# Mutating a minibinder against methyltransferase-like protein 5

The target was methyltransferase-like protein 5 from *Oesophagostomum dentatum*.

Target sequence: MVGLDGKFVADLGCGCGMLMSTVALAHEPAAIIGFDIDKDALSICKENLEDLEVEDRCDLVRTDVLEMPHCFRSGFDVVIMNPPFGTKNNSGIDLNFVKSGLEILHTGGSLFSLHKSSTRDYILKTANKWENADAKCVAQLRWDLPATYKFHKKKSVDIDVDLVHYRKV

Starting minibinder: MLILTYYVRIFDEDDEVTEEVVEVPVSEDFTVAEFAEAKADLKEELEEENPDAKEIKASVRDLTLRRPRR

Co-folded model of the target and the binder:
Amino acid sequence: MVGLDGKFVADLGCGCGMLMSTVALAHEPAAIIGFDIDKDALSICKENLEDLEVEDRCDLVRTDVLEMPHCFRSGFDVVIMNPPFGTKNNSGIDLNFVKSGLEILHTGGSLFSLHKSSTRDYILKTANKWENADAKCVAQLRWDLPATYKFHKKKSVDIDVDLVHYRKV
Amino acid sequence: MLILTYYVRIFDEDDEVTEEVVEVPVSEDFTVAEFAEAKADLKEELEEENPDAKEIKASVRDLTLRRPRR
């Protein structure tokens, strides 16, 4: 993973703060700012950061990630996100989060996003057409739910997730 | 005009906590670096206003566009 000490870091769609708190606990970023539209999630995030005693090093901004304030443009070294997973079609919310992340990332900066593995070819093909980013899958997680009779369904559910690195060019 | 809204926790020498919400106006053209500097400036001001505080923690909780009154 890219070095985070002394860097400006953004967590887009930060929710309850899992990604940003991990960065704040493990590193010394110059700034880390979490963005989410959900006021209730941000309230929980604030409490979590306080419980971890890292709230002084973290900032929260309520905003629509798809309409980021201009003051953040090209301001960050690293963007991290675990957006809502997109679907197979072109209207995926996750790629819209990535576009917003690329806008606030400075040239040469790195964006890391999670996506469903089933959309890998679409994600990489689409993002690499944007001409402002080089995208590649850098890790894959596999989650196989046991094929058990816990409920009415009989088939197993496979949840594979890609970590995709986007470098702004 | 943009308003940074800070959540502030002020710890006294008896470990009692005062919680405050502080609004700080900033330029619509400020940068990410200035965002971090604004926190440091606020904490310095709060330390001057609370000389007996053991520790002051501040974090942004919101950034809103607010129009001037007529």

All structures and binding outcomes described here were computed, not measured.

## 1. V60L

Val60, in the binder's third strand, lay against the target's Asp59 and made backbone hydrogen bonds to it and to target Leu60. Due to V60L, the predicted interaction was undermined, and the starting design remained the template.

The variant could not be placed reliably on the target. Valine's branching close to the backbone favors strands, so leucine may have been a poorer support for this strand-to-strand pairing.

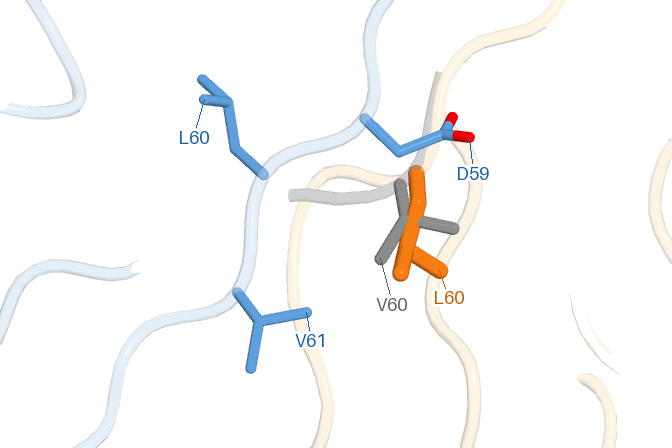
V60L beside the target's Asp59, Leu60 and Val61, with the old side chain in gray, the new one in orange and target residues in blue. Each close-up shows one of several predicted models, with close polar atoms joined by dashes; the text follows the consensus of the predictions, so the two can differ.

## 2. A33K and D62R

Ala33, in the binder's helix, rested on target Phe8, while Asp62 in the third strand paired its backbone with target Leu60. Relative to the template, the two mutations were predicted to be detrimental to binding, and neither was kept.

Lys33 still reached Phe8, but Arg62 lost the backbone bond and only grazed Leu60. Frayed strand pairing may explain the decline, although a charged lysine beside an aromatic ring could also have contributed.

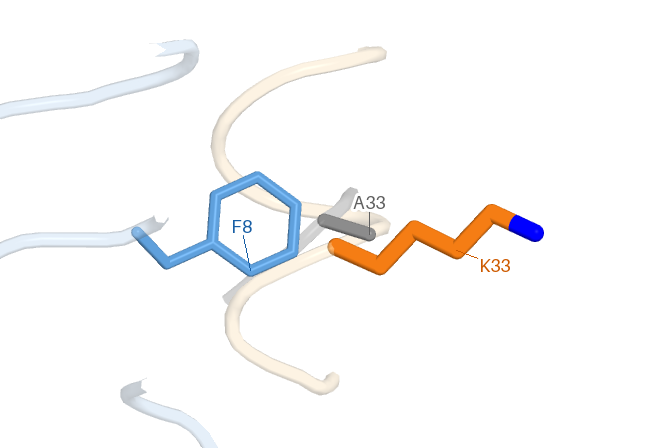
A33K next to the target's Phe8.

## 3. A36L

Ala36, in the binder's helix, lightly brushed the target's Ala30 and Ala31. Judged against the template, the A36L variant's predicted hold was far looser, and it was dropped.

No dependable binding arrangement emerged. Light contact need not mean spare room: alanine probably fitted where the helix came close to the target, and leucine may have wedged the two apart.

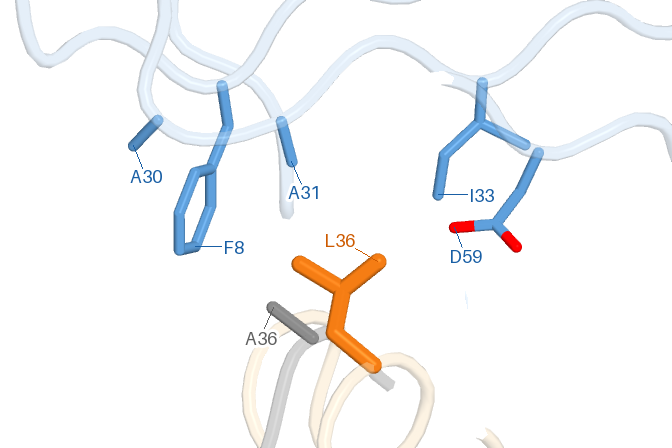
A36L with the target's Phe8, Ala30, Ala31, Ile33 and Asp59.

## 4. K57E and R61Q

Both positions lay in the binder's third strand. Lys57 leaned on the target's Glu55 and Asp56, forming a salt bridge with Glu55, while Arg61 just reached target Leu60. In the model, the pair appeared to impair binding severely, so the template stood.

The variant's position on the target was uncertain. Placing a negative glutamate beside acidic residues probably turned attraction into repulsion, though R61Q's share could not be separated out.

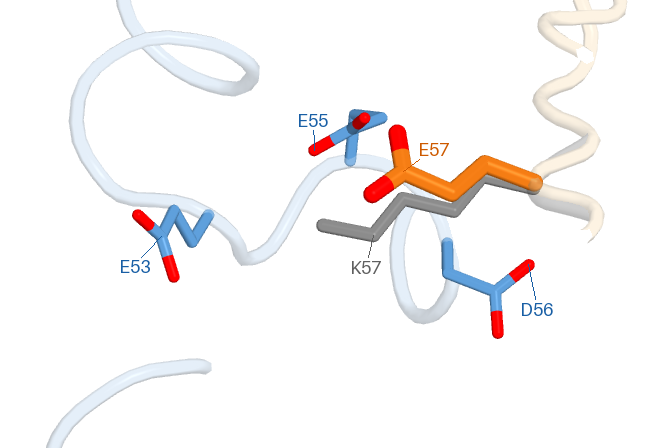
K57E overlaid on the template's pose, near the target's Glu53, Glu55 and Asp56.

## 5. R61Y

This variant changed only the binder's Arg61, with its glancing contact to target Leu60. With R61Y, the predicted interaction was essentially undisturbed, and the template kept its arginine.

Tyrosine skimmed the target's Leu60 and Arg62 without settling against either. At this stage, position 61 seemed peripheral enough to trade a charge for a ring at little cost or benefit.

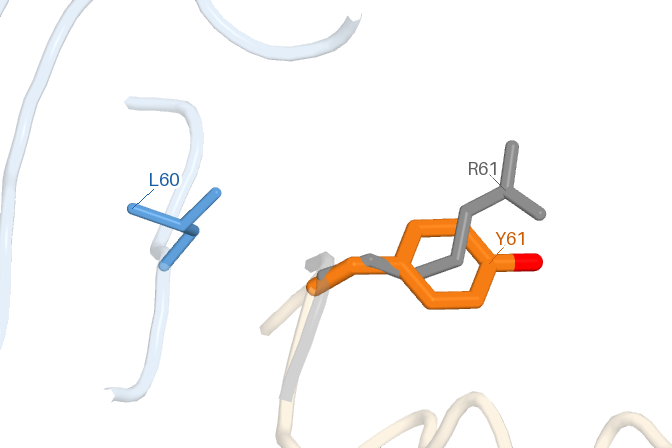
R61Y beside the target's Leu60.

## 6. V32Y and A58S

Val32, in the binder's helix, nestled among the target's Phe8, Phe72, Gly75 and Phe76. Ala58, in the third strand, made a backbone hydrogen bond to target Asp56. The predictions marked the combination as highly detrimental relative to the template, and it was discarded.

The model found no convincing fit. Tyrosine was plausibly too large for the aromatic pocket that held valine, but serine may also have disturbed the strand.

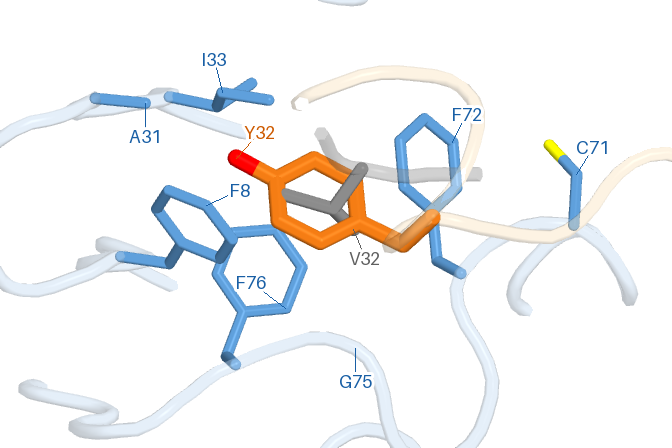
V32Y among the target's Phe8, Ala31, Ile33, Cys71, Phe72, Gly75 and Phe76.

## 7. F30S and K57Q

Phe30, in a binder loop, covered target Cys71, and Lys57 supplied a salt bridge to target Glu55. Judged against the template, this variant's computed hold was much looser, and both mutations were left behind.

Its placement on the target was unreliable. Serine offered little nonpolar surface for Cys71, and glutamine had no charge for the acidic patch. Either loss could have been responsible.

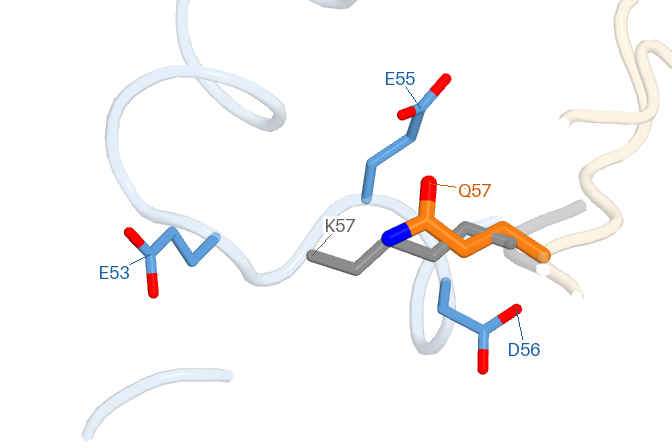
K57Q facing the target's Glu53, Glu55 and Asp56.

## 8. S59I

Ser59, in the binder's third strand, made only faint contact with the target's Glu55, Cys58 and Asp59. S59I appeared to improve predicted binding, and this variant became the template.

Isoleucine fitted closely against those same residues and reached target Leu60 as well. The binder's Lys39 also gained a hydrogen bond to the backbone of target Cys58. The larger nonpolar side chain probably filled space that serine had left empty, while its branched shape suited the strand.

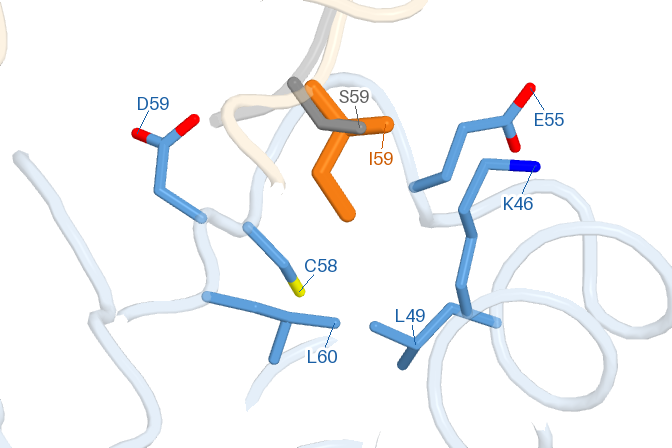
S59I with the target's Lys46, Leu49, Glu55, Cys58, Asp59 and Leu60.

## 9. R9L and L63T

Arg9, in the binder's first strand, lay against target Glu50 and formed a salt bridge with Glu55. Leu63, in the third strand, sat on the target's Val61 and Phe72. Due to R9L and L63T, the modelled interaction was badly undermined, and the template was retained.

No trustworthy complex was obtained. One mutation removed a charge facing acidic residues, and the other put a shorter, more polar side chain on a greasy surface. Both were plausible causes.

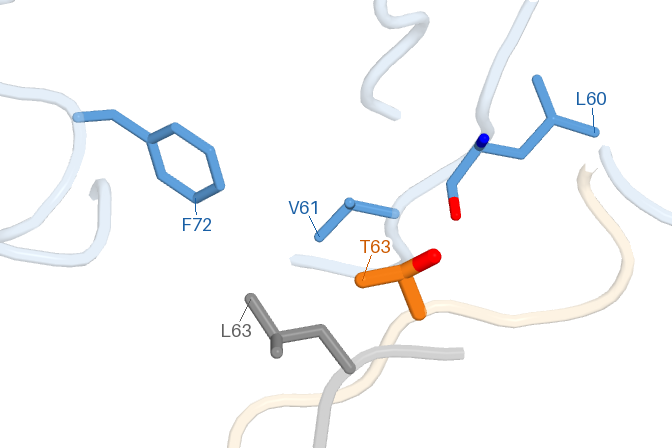
L63T superimposed on the template's pose, with the target's Leu60, Val61 and Phe72.

## 10. E28D and K57Y

Glu28, in a binder loop, grazed target Cys71, while Lys57 rested on the target's Glu55 and Asp56. Relative to the template, the pair was expected to be very harmful to binding and was not adopted.

The variant had no well-defined position on the target. E28D was chemically modest, which cast more suspicion on tyrosine. Like glutamate and glutamine before it, tyrosine removed the positive charge at position 57, although each had arrived with a second mutation.

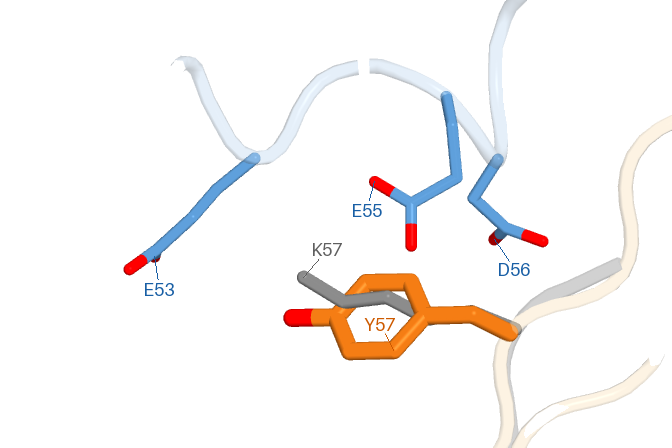
K57Y laid onto the template's pose, beside the target's Glu53, Glu55 and Asp56.

## 11. I59H

The binder's Ile59 sat snugly against the target's Glu55, Cys58, Asp59 and Leu60. Judged against the template, the I59H variant's predicted grip was far looser, so isoleucine stayed.

The model could not settle on a binding arrangement. Histidine's flat, polar ring was probably a poor match for a space that suited a branched hydrocarbon. Being larger than the original serine was evidently not enough.

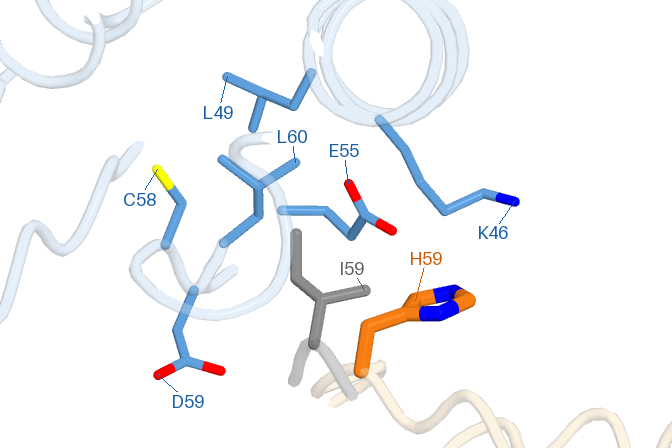
I59H surrounded by the target's Lys46, Leu49, Glu55, Cys58, Asp59 and Leu60.

## 12. Y7H and R70N

Tyr7, in the binder's first strand, lay against Lys46 on a target helix. Arg70, at the binder's C-terminus, had no lasting contact with the target. Together, the mutations appeared to improve computed binding, and both entered the template.

His7 still rested on Lys46, and Asn70 remained unengaged. These contacts did not explain the gain, and neither mutation could be credited alone.

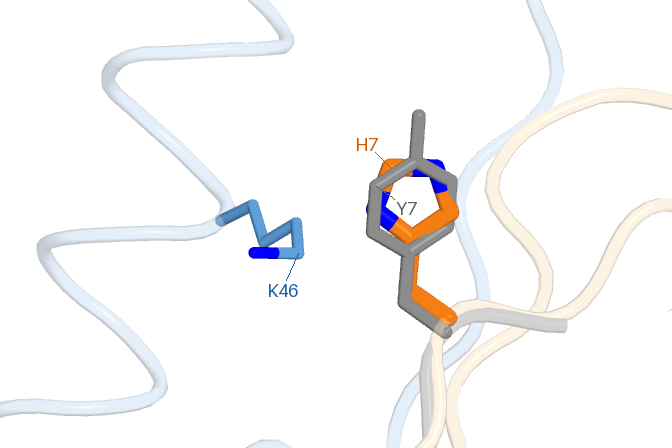
Y7H against the target's Lys46.

## 13. V32I and L65E

The binder's Val32 occupied the pocket formed by the target's Phe8, Phe72, Gly75 and Phe76. Leu65, in the third strand, made no persistent target contact. With V32I and L65E, the predicted interaction was greatly weakened, and the template was unchanged.

Ile32 touched the same pocket residues and Glu65 stayed clear of the target, but the binder's Arg61 lost a contact it had by then made with target Leu42. Crowding in the pocket or an effect of the new charge on the binder's fold was possible, though the contacts established neither.

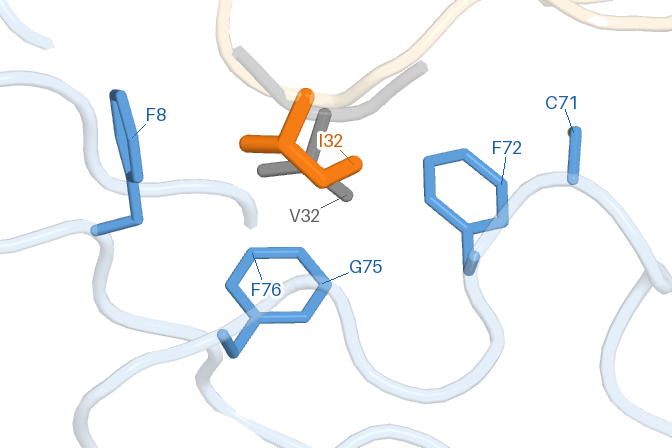
V32I with the target's Phe8, Cys71, Phe72, Gly75 and Phe76.

## 14. T31N and F35A

Thr31, in a binder loop, brushed target Cys71. Phe35, in the helix, spread across the target's Ile33, Asp59 and Phe72. Relative to the template, these mutations were predicted to be detrimental, and they were set aside.

Asn31 kept the light touch on Cys71, whereas Ala35 no longer engaged the target. The binder's Arg61 also slipped off target Leu42. Losing the phenyl ring's nonpolar coverage was the likelier cause, although it was not tested alone.

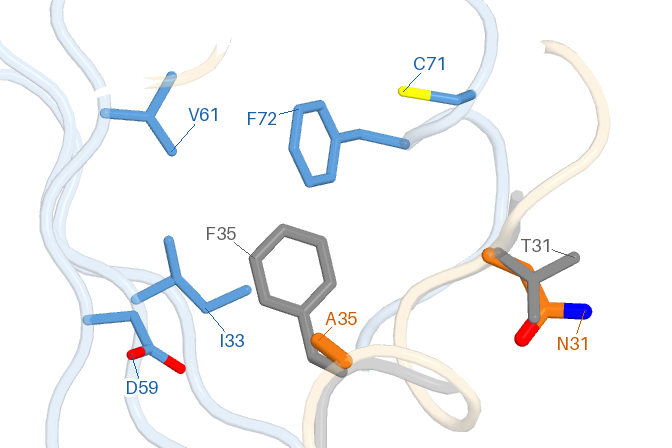
F35A and T31N near the target's Ile33, Asp59, Val61, Cys71 and Phe72.

## 15. V32I

Here the binder's Val32, seated among the target's Phe8, Phe72, Gly75 and Phe76, was the only residue changed. Judged against the template, the V32I variant's modelled hold was looser, and valine was retained.

Isoleucine reached the same neighbors and no new ones. Together with the tyrosine variant, this suggested a pocket already filled by valine. The decline was smaller than in variant 13, implying that L65E had carried a cost of its own there.

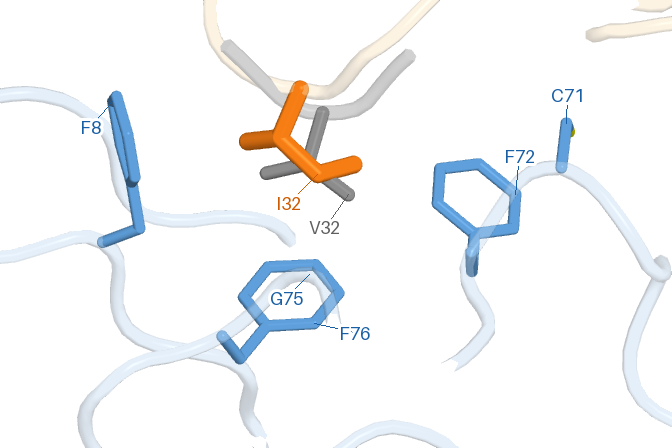
V32I on its own, among the target's Phe8, Cys71, Phe72, Gly75 and Phe76.

## 16. I59F and R61L

In the current template, the binder's Ile59 contacted the target's Lys46, Glu55, Cys58, Asp59 and Leu60. Arg61 lay along the target's Leu42 and Lys46 and hydrogen-bonded to Ser43. The double mutation appeared to impair predicted binding sharply and was not carried forward.

Phe59 reached target Leu49 but left Cys58 and Asp59, while Leu61 only skimmed the target's Leu60 and Arg62. The binder's His7 gained a hydrogen bond to Lys46 and its Lys57 a salt bridge to Glu55. However, Lys57 lost contact with target Asp56, and Ala58 lost its backbone bond to that residue. The bulky ring may have pried the strand away, with the loss of arginine's contacts possibly adding to the damage.

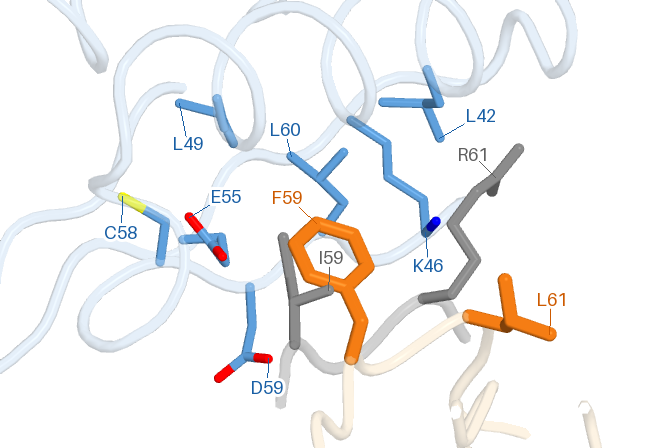
I59F and R61L with the target's Leu42, Lys46, Leu49, Glu55, Cys58, Asp59 and Leu60.

## 17. F30V and K57R

The binder's Phe30 now only grazed target Cys71, and Lys57 rested on the target's Glu55 and Asp56 without a salt bridge. Due to F30V and K57R, the predicted interaction was reinforced, and the variant became the template.

Val30 sat closely against Cys71. Arg57 kept lysine's neighbors and extended to target Glu53, forming salt bridges with both Glu53 and Glu55. The binder's Lys43 also settled against target Asp56, although Arg61 left Leu42. Arginine's long reach and broad charged tip probably suited the acidic cluster, but valine's closer fit may have shared the credit.

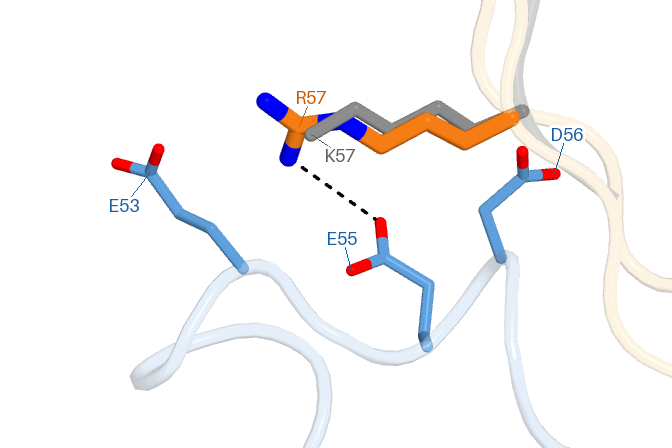
K57R facing the target's Glu53, Glu55 and Asp56.

## The final design and what the target favors

Variant 17 was the best design overall, carrying Y7H, F30V, K57R, S59I and R70N. It was predicted to bind far better than the starting minibinder, with a confidently modelled interface.

Final sequence: MLILTYHVRIFDEDDEVTEEVVEVPVSEDVTVAEFAEAKADLKEELEEENPDAKEIRAIVRDLTLRRPRN

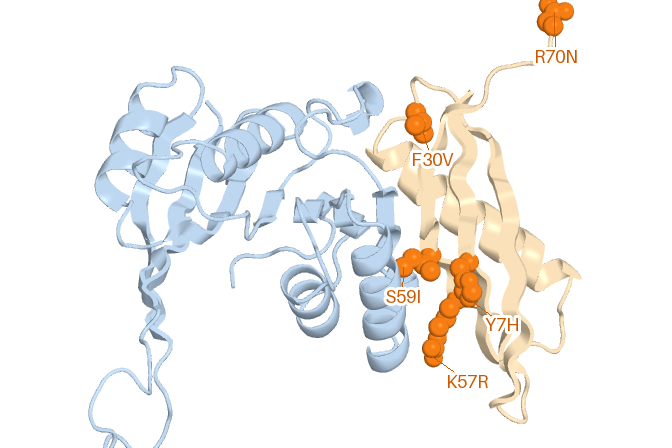
The whole final complex, with the target in pale blue, the binder in pale orange and side chains that differ from the start as orange spheres.

The predictions favored a binder strand running along the target's Asp56 to Leu60, held by backbone hydrogen bonds from binder Ala58 and Val60. Branched, nonpolar side chains suited this strand: isoleucine at 59 and valine at 60. Rings at 59 and leucine at 60 fared poorly.

They also favored positive charge facing the target's Glu53, Glu55, Asp56 and Asp59, supplied by the binder's Arg9, Lys39, Lys43 and Arg57. Every variant that removed the charge at 9 or 57 scored as a much weaker predicted binder, though each carried a second mutation.

On the nonpolar surface around the target's Phe8, Ile33, Val61, Cys71 and Phe72, the models preferred carefully sized hydrophobic residues: valine at binder positions 30 and 32, alanine at 33 and 36, phenylalanine at 35 and leucine at 63. The predictions argued against extra bulk at 32 or 36 and, less directly, against trimming 35 or making 30 or 63 polar.